# Design review: a minibinder for MgrA

The target is the HTH-type transcriptional regulator MgrA.

Target sequence: MTNSFDVSDYQRYAQAARLVARTHIKLVEALDAELAAFDISTAQYAVMAALVAGRAHTAAQICHELSYDSGAMTRMLDRLAHKDLLLRKRSLDDRRTVLVELTAHGQALYPAMLARTNLVLRQFFTRYEGDELETLAALLQKTAIS

Starting binder sequence: SKESEEELEKIYDEFAEESLKLYKKYRKKYKKLKKKGKKPDPEDFEKLYRSIRREFNKITRKFQEKLEKFERKNQ

Co-folded model of the target and the binder:
């Protein structure tokens, strides 16, 4: 027997993975509940937020930002466009590049969505004391894919 | 303290509630402008968008002022 296998390390890693997954599920459920008033999902809101923050300007960049496959992103953008929340157009410099922007209607609605999601984020994260939230963010950053 | 956390929660709840009321008001006006069989003037939409942005700015400023006052009171 030349390999060392530490069952306790696997169990600790598995527990961390379950806690991260469960926390994500609970956060999305809370966000979906608040965003239902606007007839949008957390995923749809995340597309809008990425555009407002300037973190993405093309369909490909949004896809990378949100870690979605291209088919799922295309369907997402179609739904948001049908709601008149965003529009798409080809880049003048590269016809294969699809630029994405919020419509004026989407820009008008976004502040209300932000106000409701901020309420959720506060209720979700206020349970952390001192510098616990900053510590959590720093630890999660070690494993985040940028 | 529990009293400070309850006060802070009320500030956030008011902001969220006011924002939702404004959204509902905007949605109603937007639907009237999009009414089937009418040819809406683009300037009417632009006026609506500017008006709603101005009102959201007022709500946001009120919220920020309440947060600043809360922070000074609680250090």
């Amino acid at each position: 027997m030349t390999n060392s296998f530490d069952v306790s390390d696997y169990q600790r890693y598995a527990q961390a993975a379950r806690l991260v997954a469960r926390t994500h599920i609970k956060l999305v459920e809370a966000l979906d509940a608040e965003l239902a008033a606007f007839d949008i999902s957390t995923a749809q809101y995340a597309v809008m937020a990425a555009l407002v923050a300037g973190r993405a300007h093309t369909a490909a960049q949004i896809c990378h930002e949100l870690s979605y496959d291209s088919g799922a992103m295309t369907r997402m953008l179609d739904r948001l466009a049908h709601k008149d929340l965003l529009l798409r157009k080809r880049s003048l410099d590269d016809r294969r590049t699809v630029l994405v922007e919020l419509t004026a209607h989407g820009q008008a609605l976004y502040p209300a969505m932000l106000a409701r999601t901020n309420l959720v984020l506060r209720q979700f994260f206020t349970r952390y004391e001192g510098d616990e939230l900053e510590t959590l963010a720093a630890l999660l950053q070690k494993t985040a894919i940028s | 303290s529990k009293e400070s956390e309850e006060e802070l929660e009320k500030i956030y709840d008011e902001f969220a509630e006011e924002s939702l009321k404004l959204y509902k008001k905007y949605r109603k006006k937007y639907k009237k402008l999009k009414k089937k069989g009418k040819k809406p003037d683009p300037e009417d939409f632009e006026k609506l968008y500017r008006s709603i942005r101005r009102e959201f700015n007022k709500i946001t400023r009120k919220f920020q002022e309440k947060l600043e006052k809360f922070e000074r009171k609680n250090q």

Every structure and outcome described here is computed, not measured.

1. Tyr30Leu and Tyr49Met edit the starting binder, the first baseline. Tyr30, on its first helix, hydrogen-bonds to target loop residue Asp84 and rests against target His105; Tyr49, on its second, touches target Ala104 and His105. The candidate scores below the baseline and has no reliable pose. Removing both rings may leave this patch poorly covered.

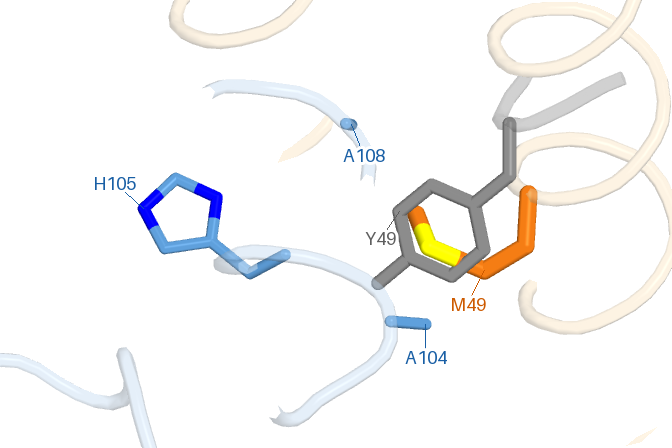
Tyr49Met near target Ala104, His105 and Ala108, with the old side chain gray, the new one orange and target residues blue. Dashes in these pictures mark polar contacts in a single prediction; only those that persist from model to model count as bonds in the text.

2. Tyr26Phe, Tyr30His and Phe56Leu come together. First-helix Tyr26 hydrogen-bonds to target His105 and packs against it, Ala108 and Leu109; Tyr30 reaches target Asp84; second-helix Phe56 covers target Pro111 and Ala112. The calculation disfavors the candidate and cannot place it confidently. Both tyrosine hydroxyls are gone, so lost hydrogen bonds are a plausible cause.

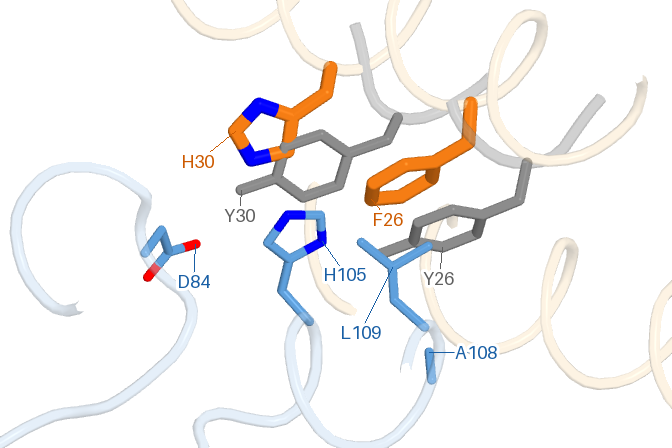
Tyr26Phe and Tyr30His with target Asp84, His105, Ala108 and Leu109.

3. Leu20Pro replaces a first-helix residue that grazes target Arg116, and Tyr49Phe alters the ring over target Ala104 and His105. This pair comes out behind in the prediction, with an uncertain pose. Proline tends to disrupt helices, which could explain the result whatever the missing hydroxyl contributes.

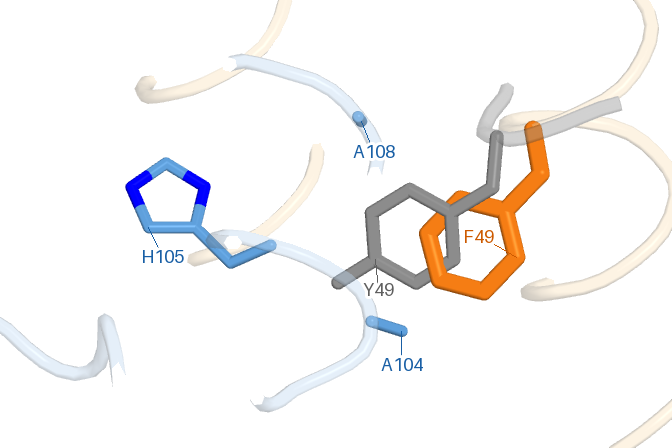
Tyr49Phe beside target Ala104, His105 and Ala108.

4. Ala16Arg, Tyr23Phe and Tyr30Asn all lie on the first helix. Ala16 touches target Leu119, Tyr23 meets target Phe38, Leu109 and Ala112, and Tyr30 bonds to target Asp84. The modelled interaction gets weaker, and no dependable pose emerges. Arginine may be too large for alanine's place, and asparagine too short to reach Asp84.

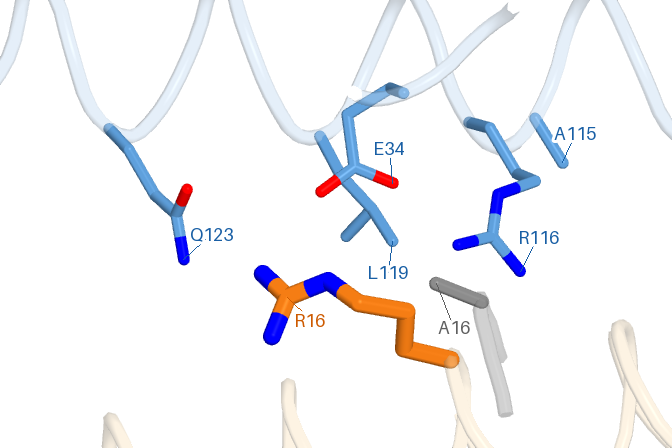
Ala16Arg among target Glu34, Ala115, Arg116, Leu119 and Gln123.

5. Leu20Ile and Tyr49Trp revisit the light contact with target Arg116 and the packing on target Ala104 and His105. The candidate scores below the baseline, its placement unresolved. Tryptophan may fit this patch poorly, but isoleucine also suits helices less well than leucine.

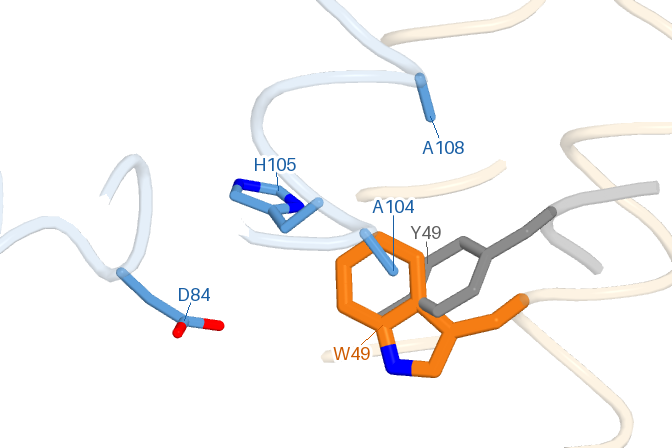
Tyr49Trp with target Asp84, Ala104, His105 and Ala108.

6. Leu8Ile and Arg27Met change the first helix, where Leu8 leans on target Arg122 and Arg27 has no lasting contact. The calculation strongly favors the pair, which becomes the baseline. Ile8 keeps the Arg122 contact, while Met27 gains one with target Leu109. A flexible nonpolar chain probably suits that leucine better than a charged one, though neither edit is tested alone.

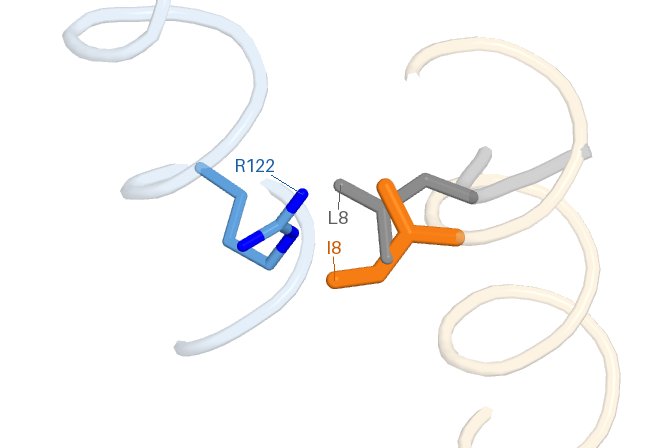
Leu8Ile next to target Arg122.

7. Glu9Ala and Phe56Lys replace a first-helix salt bridge to target Arg122 and the ring over target Pro111 and Ala112. The candidate comes out far behind in the prediction and lacks a credible pose. Losing a charge pair and putting a charge against nonpolar residues could each be costly.

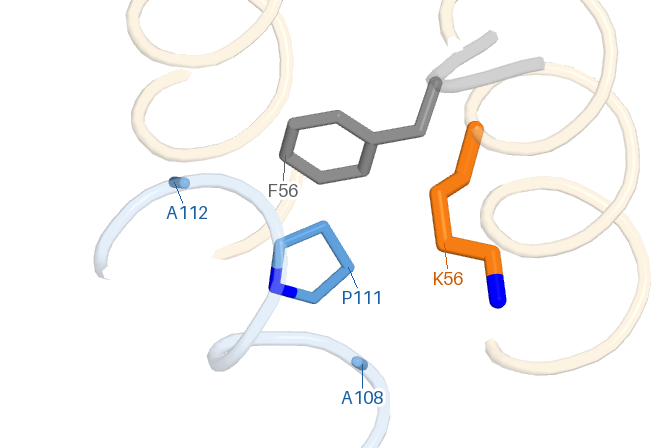
Phe56Lys near target Ala108, Pro111 and Ala112.

8. Tyr12His, Ala16Thr and Tyr30Gln span the first helix. Tyr12 lies against target Arg122, Ala16 now touches target Arg116 and Leu119, and Tyr30 contacts target Asp84 and His105. The modelled interaction gets much weaker, with no trustworthy pose. Branched threonine may crowd the helices while the other edits reduce aromatic packing.

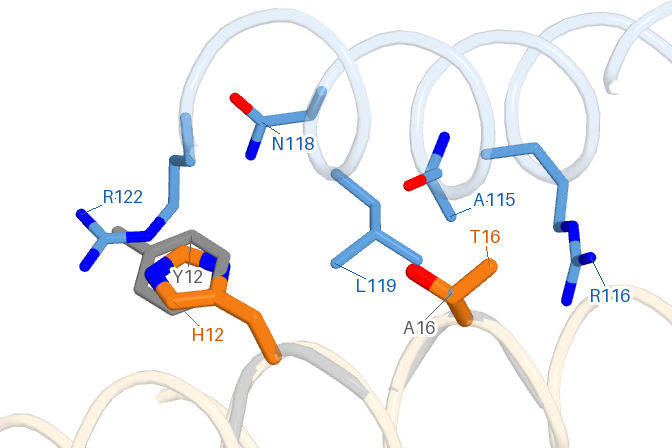
Ala16Thr and Tyr12His, laid onto the earlier design's pose, with target Ala115, Arg116, Asn118, Leu119 and Arg122.

9. Ile8Tyr, Tyr49Val and Phe56Leu alter the contacts with target Arg122, Ala104/His105 and Pro111/Ala112, respectively. The candidate scores far below the baseline and cannot be placed reliably. Shrinking both second-helix rings may remove too much packing, although Tyr8 could also be responsible.

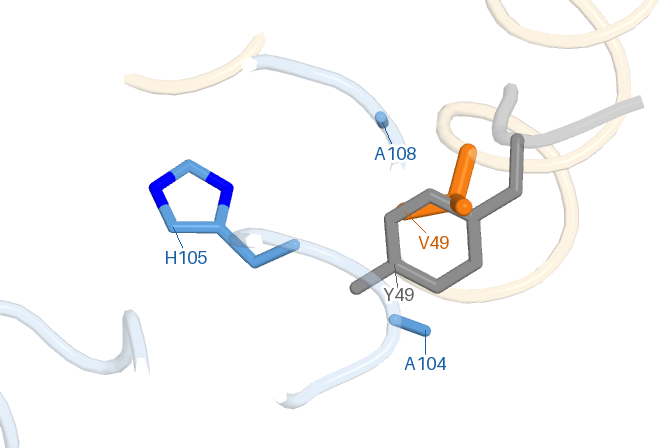
Tyr49Val beside target Ala104, His105 and Ala108.

10. Ile8Leu, Phe15Tyr, Met27Lys and Asn57Glu are combined. On the first helix, Ile8, Phe15 and Met27 touch target Arg122, Ala115 and Leu109, respectively; second-helix Asn57 has no stable contact. The calculation strongly disfavors them. Tyr15 retains Ala115 and Glu57 stays out of contact, but Leu8 only brushes Arg122 and Lys27 loses Leu109. This largely undoes candidate 6, supporting a nonpolar residue at binder position 27 without isolating it.

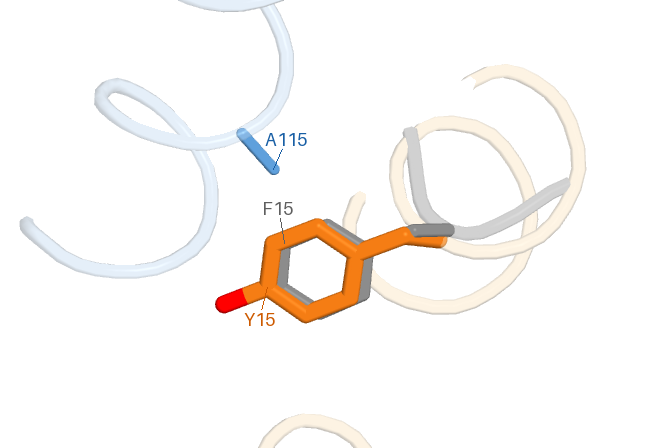
Phe15Tyr against target Ala115.

11. Ser19His and Tyr23Ala, on the first helix, accompany Ile52Asn on the second. Ser19 touches target Ala112, Tyr23 packs against target Phe38 and Leu109, and Ile52 grazes target Ala108. The candidate comes out ahead in the prediction and becomes the baseline. His19 spans target Ala112 and Ala115, Asn52 hydrogen-bonds to the Ala108 backbone, and Ala23 makes only light contact. Binder Ala16 gains target Ala115, while Ile8 loses target Arg122 and Tyr49 loses target His105. Redistributing bulk may seat the binder better, with asparagine exploiting backbone that the small target alanine leaves accessible.

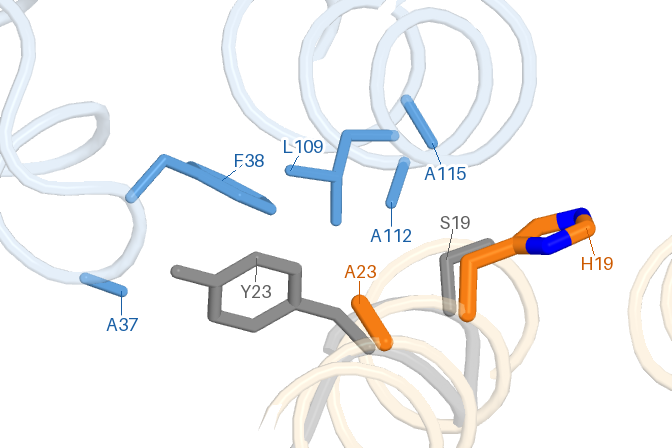
Tyr23Ala and Ser19His with target Ala37, Phe38, Leu109, Ala112 and Ala115.

12. Ser4Lys, Ala23Tyr and Lys31Arg fall on the first helix. Of the old residues, only Ala23 meets the target, lightly, at Phe38, Leu109 and Ala112. The candidate scores below the baseline. Tyr23 regains its packing on target Phe38 and Leu109, and binder Leu20 also reaches Phe38; Lys4 and Arg31 make no lasting contact. The added contacts do not explain the loss, though tyrosine may be too bulky alongside binder His19.

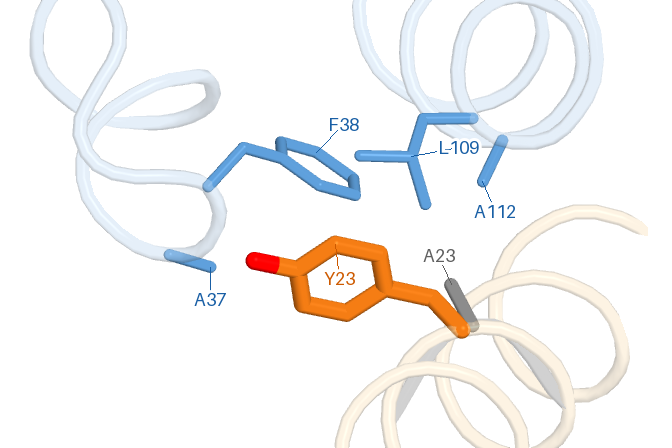
Ala23Tyr near target Ala37, Phe38, Leu109 and Ala112.

13. Glu9Asp, Leu20Phe and Phe63Leu come next. Glu9 pairs with target Arg122, Leu20 now packs against target Arg116, and second-helix Phe63 has no steady contact. The modelled interaction gets weaker. Asp9 keeps the salt bridge, Leu63 stays out of contact, and Phe20 adds target Ala37 and Phe38, but binder Ala16 loses target Arg116. The larger ring may push the neighboring helical turn away.

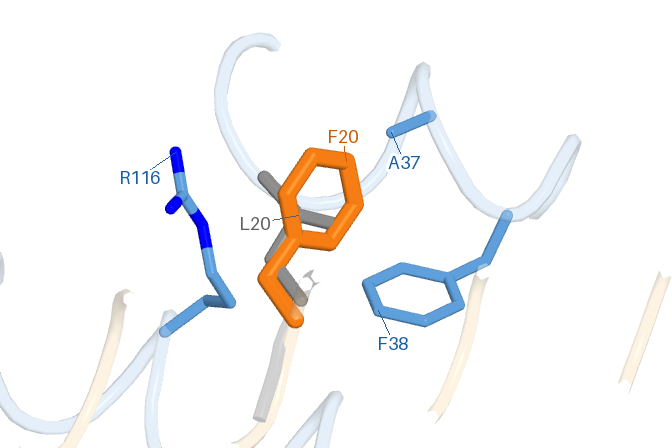
Leu20Phe with target Ala37, Phe38 and Arg116.

14. Glu17Lys, Ala23Glu and Tyr30Phe change the first helix. Glu17 forms a salt bridge with target Arg116, Ala23 skims target Phe38, Leu109 and Ala112, and Tyr30 bonds to target Asp84. The candidate comes out far behind in the prediction, without a settled pose. Each edit is a plausible cause: lysine faces a like charge, glutamate faces nonpolar residues, and phenylalanine lacks the bonding hydroxyl.

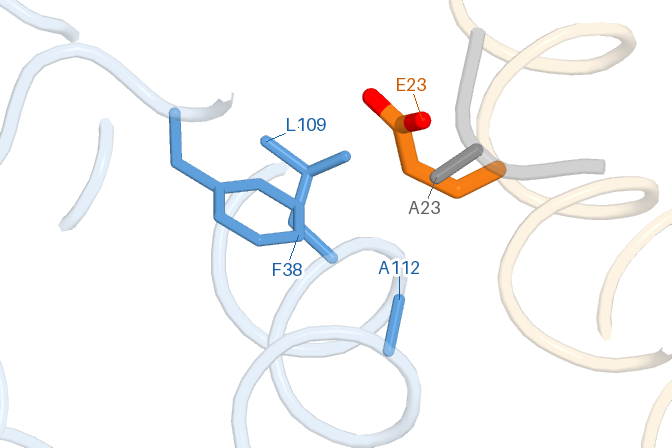
Ala23Glu near target Phe38, Leu109 and Ala112.

15. Asp13Gln and Glu17Asp sit a turn apart on the first helix. Asp13 just reaches target Leu119, and Glu17 pairs with target Arg116. The calculation favors the candidate, making it the baseline. Gln13 packs against Leu119, Asp17 preserves the salt bridge, and binder Leu20 gains target Phe38. A longer, uncharged side chain probably suits the target leucine better, while the shorter acid may draw the helices closer.

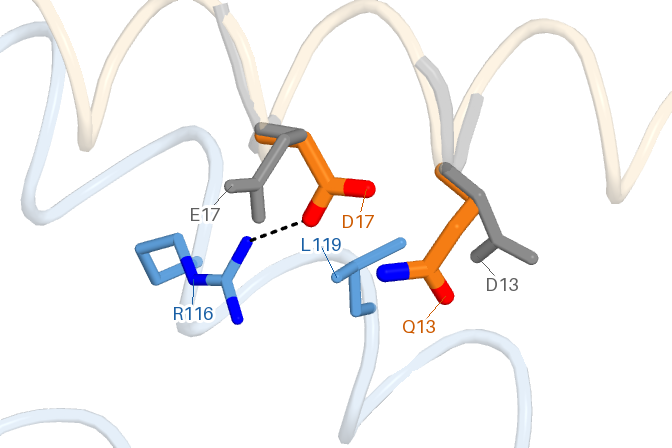
Glu17Asp and Asp13Gln with target Arg116 and Leu119.

16. Glu5Gln and Glu18Asn edit the first helix, Phe56Val and Arg61Ala the second. Only Phe56 has a steady contact, with target Pro111. The candidate scores above the baseline and replaces it. Val56 keeps Pro111, Gln5 brushes target Arg122 and Thr126, and Asn18 and Ala61 make no lasting contact. Binder His19 gains Pro111, and Met27 takes over from Leu20 against target Phe38. Valine may leave room for this adjustment. Since leucine at position 56 appears only in losing combinations, the benefit cannot be assigned simply to smaller size.

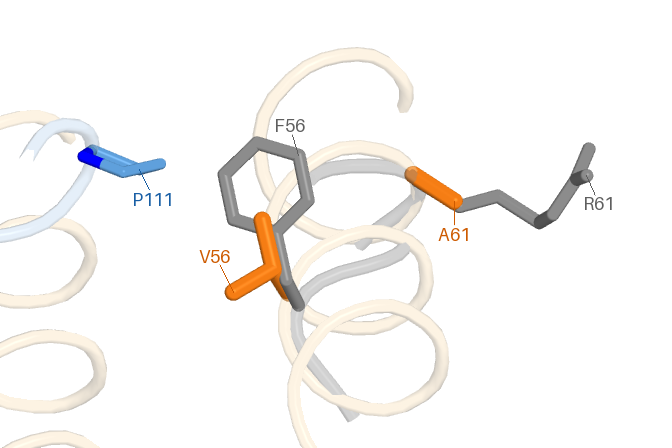
Phe56Val and Arg61Ala, with target Pro111.

17. Gln5Lys and Ala16Val are paired. Gln5 grazes target Arg122 and Thr126; Ala16 nestles against target Ala115, Arg116 and Leu119, its backbone hydrogen-bonding to Arg116. The modelled interaction gets much weaker. Lys5 has no steady contact, and Val16 keeps the packing but loses the hydrogen bond. Binder Asp17 and Leu20 lose target Arg116, and Met27 loses target Phe38. Valine probably wedges the helices apart, though repulsion between Lys5 and target Arg122 may contribute.

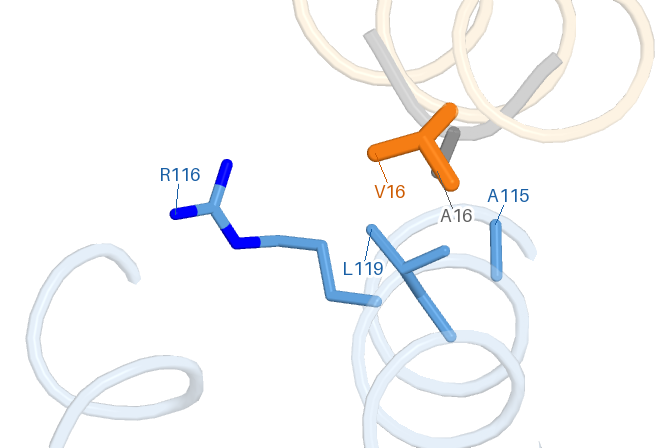
Ala16Val among target Ala115, Arg116 and Leu119.

18. Gln13Trp and Tyr30Thr replace the residue on target Leu119 and the one contacting target Asp84 and His105. The calculation disfavors the pair. Trp13 still touches Leu119, but Thr30 has no lasting contact and binder Asp17 loses its salt bridge to target Arg116. Threonine is probably too short, and tryptophan may disturb the neighboring charge pair.

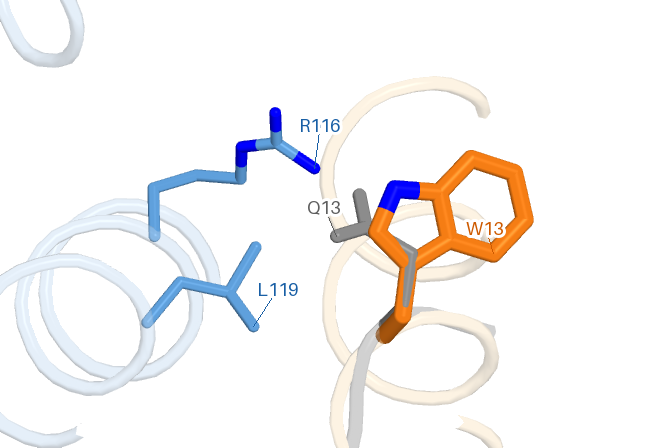
Gln13Trp beside target Arg116 and Leu119.

Candidate 16 is the best design overall and also carries the edits from candidates 6, 11 and 15. It scores far above the starting binder, with a confidently predicted interface.

Final binder sequence: SKESQEEIEKIYQEFADNHLKLAKKYMKKYKKLKKKGKKPDPEDFEKLYRSNRREVNKITAKFQEKLEKFERKNQ

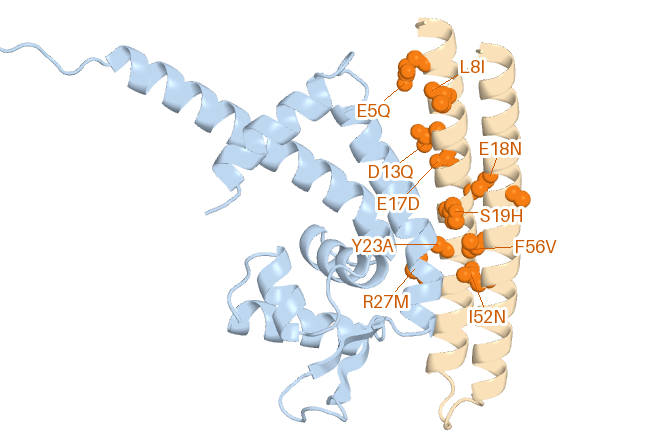
The final complex, with the target pale blue, the binder pale orange and side chains that differ from the start as orange spheres.

The predictions favor a binder whose first helix follows the target from His105 to Arg122, though no edit is tested alone. At one end, they favor binder Tyr26 and Tyr30, hydrogen-bonded to target His105 and Asp84, with nonpolar Met27 against target Phe38 and Leu109. In the middle, they favor small alanines at binder positions 16 and 23, His19 across target Pro111, Ala112 and Ala115, and Phe15 on Ala115. Further along, acids at binder positions 17 and 9 pair with target Arg116 and Arg122, supported by Leu20 and Tyr12, while neutral Gln13 covers target Leu119. On the second helix, Tyr49 meets target Ala104, Asn52 bonds to the target Ala108 backbone, and Val56 touches target Pro111.

The predictions argue against replacing binder Tyr30 or Tyr49, enlarging Ala16, putting proline in the first helix, placing lysine opposite the target's arginines, or charging binder positions 23, 27 or 56. Extra bulk at binder positions 20 and 23 adds contacts in candidates that still score lower, so close fit appears to matter more than size.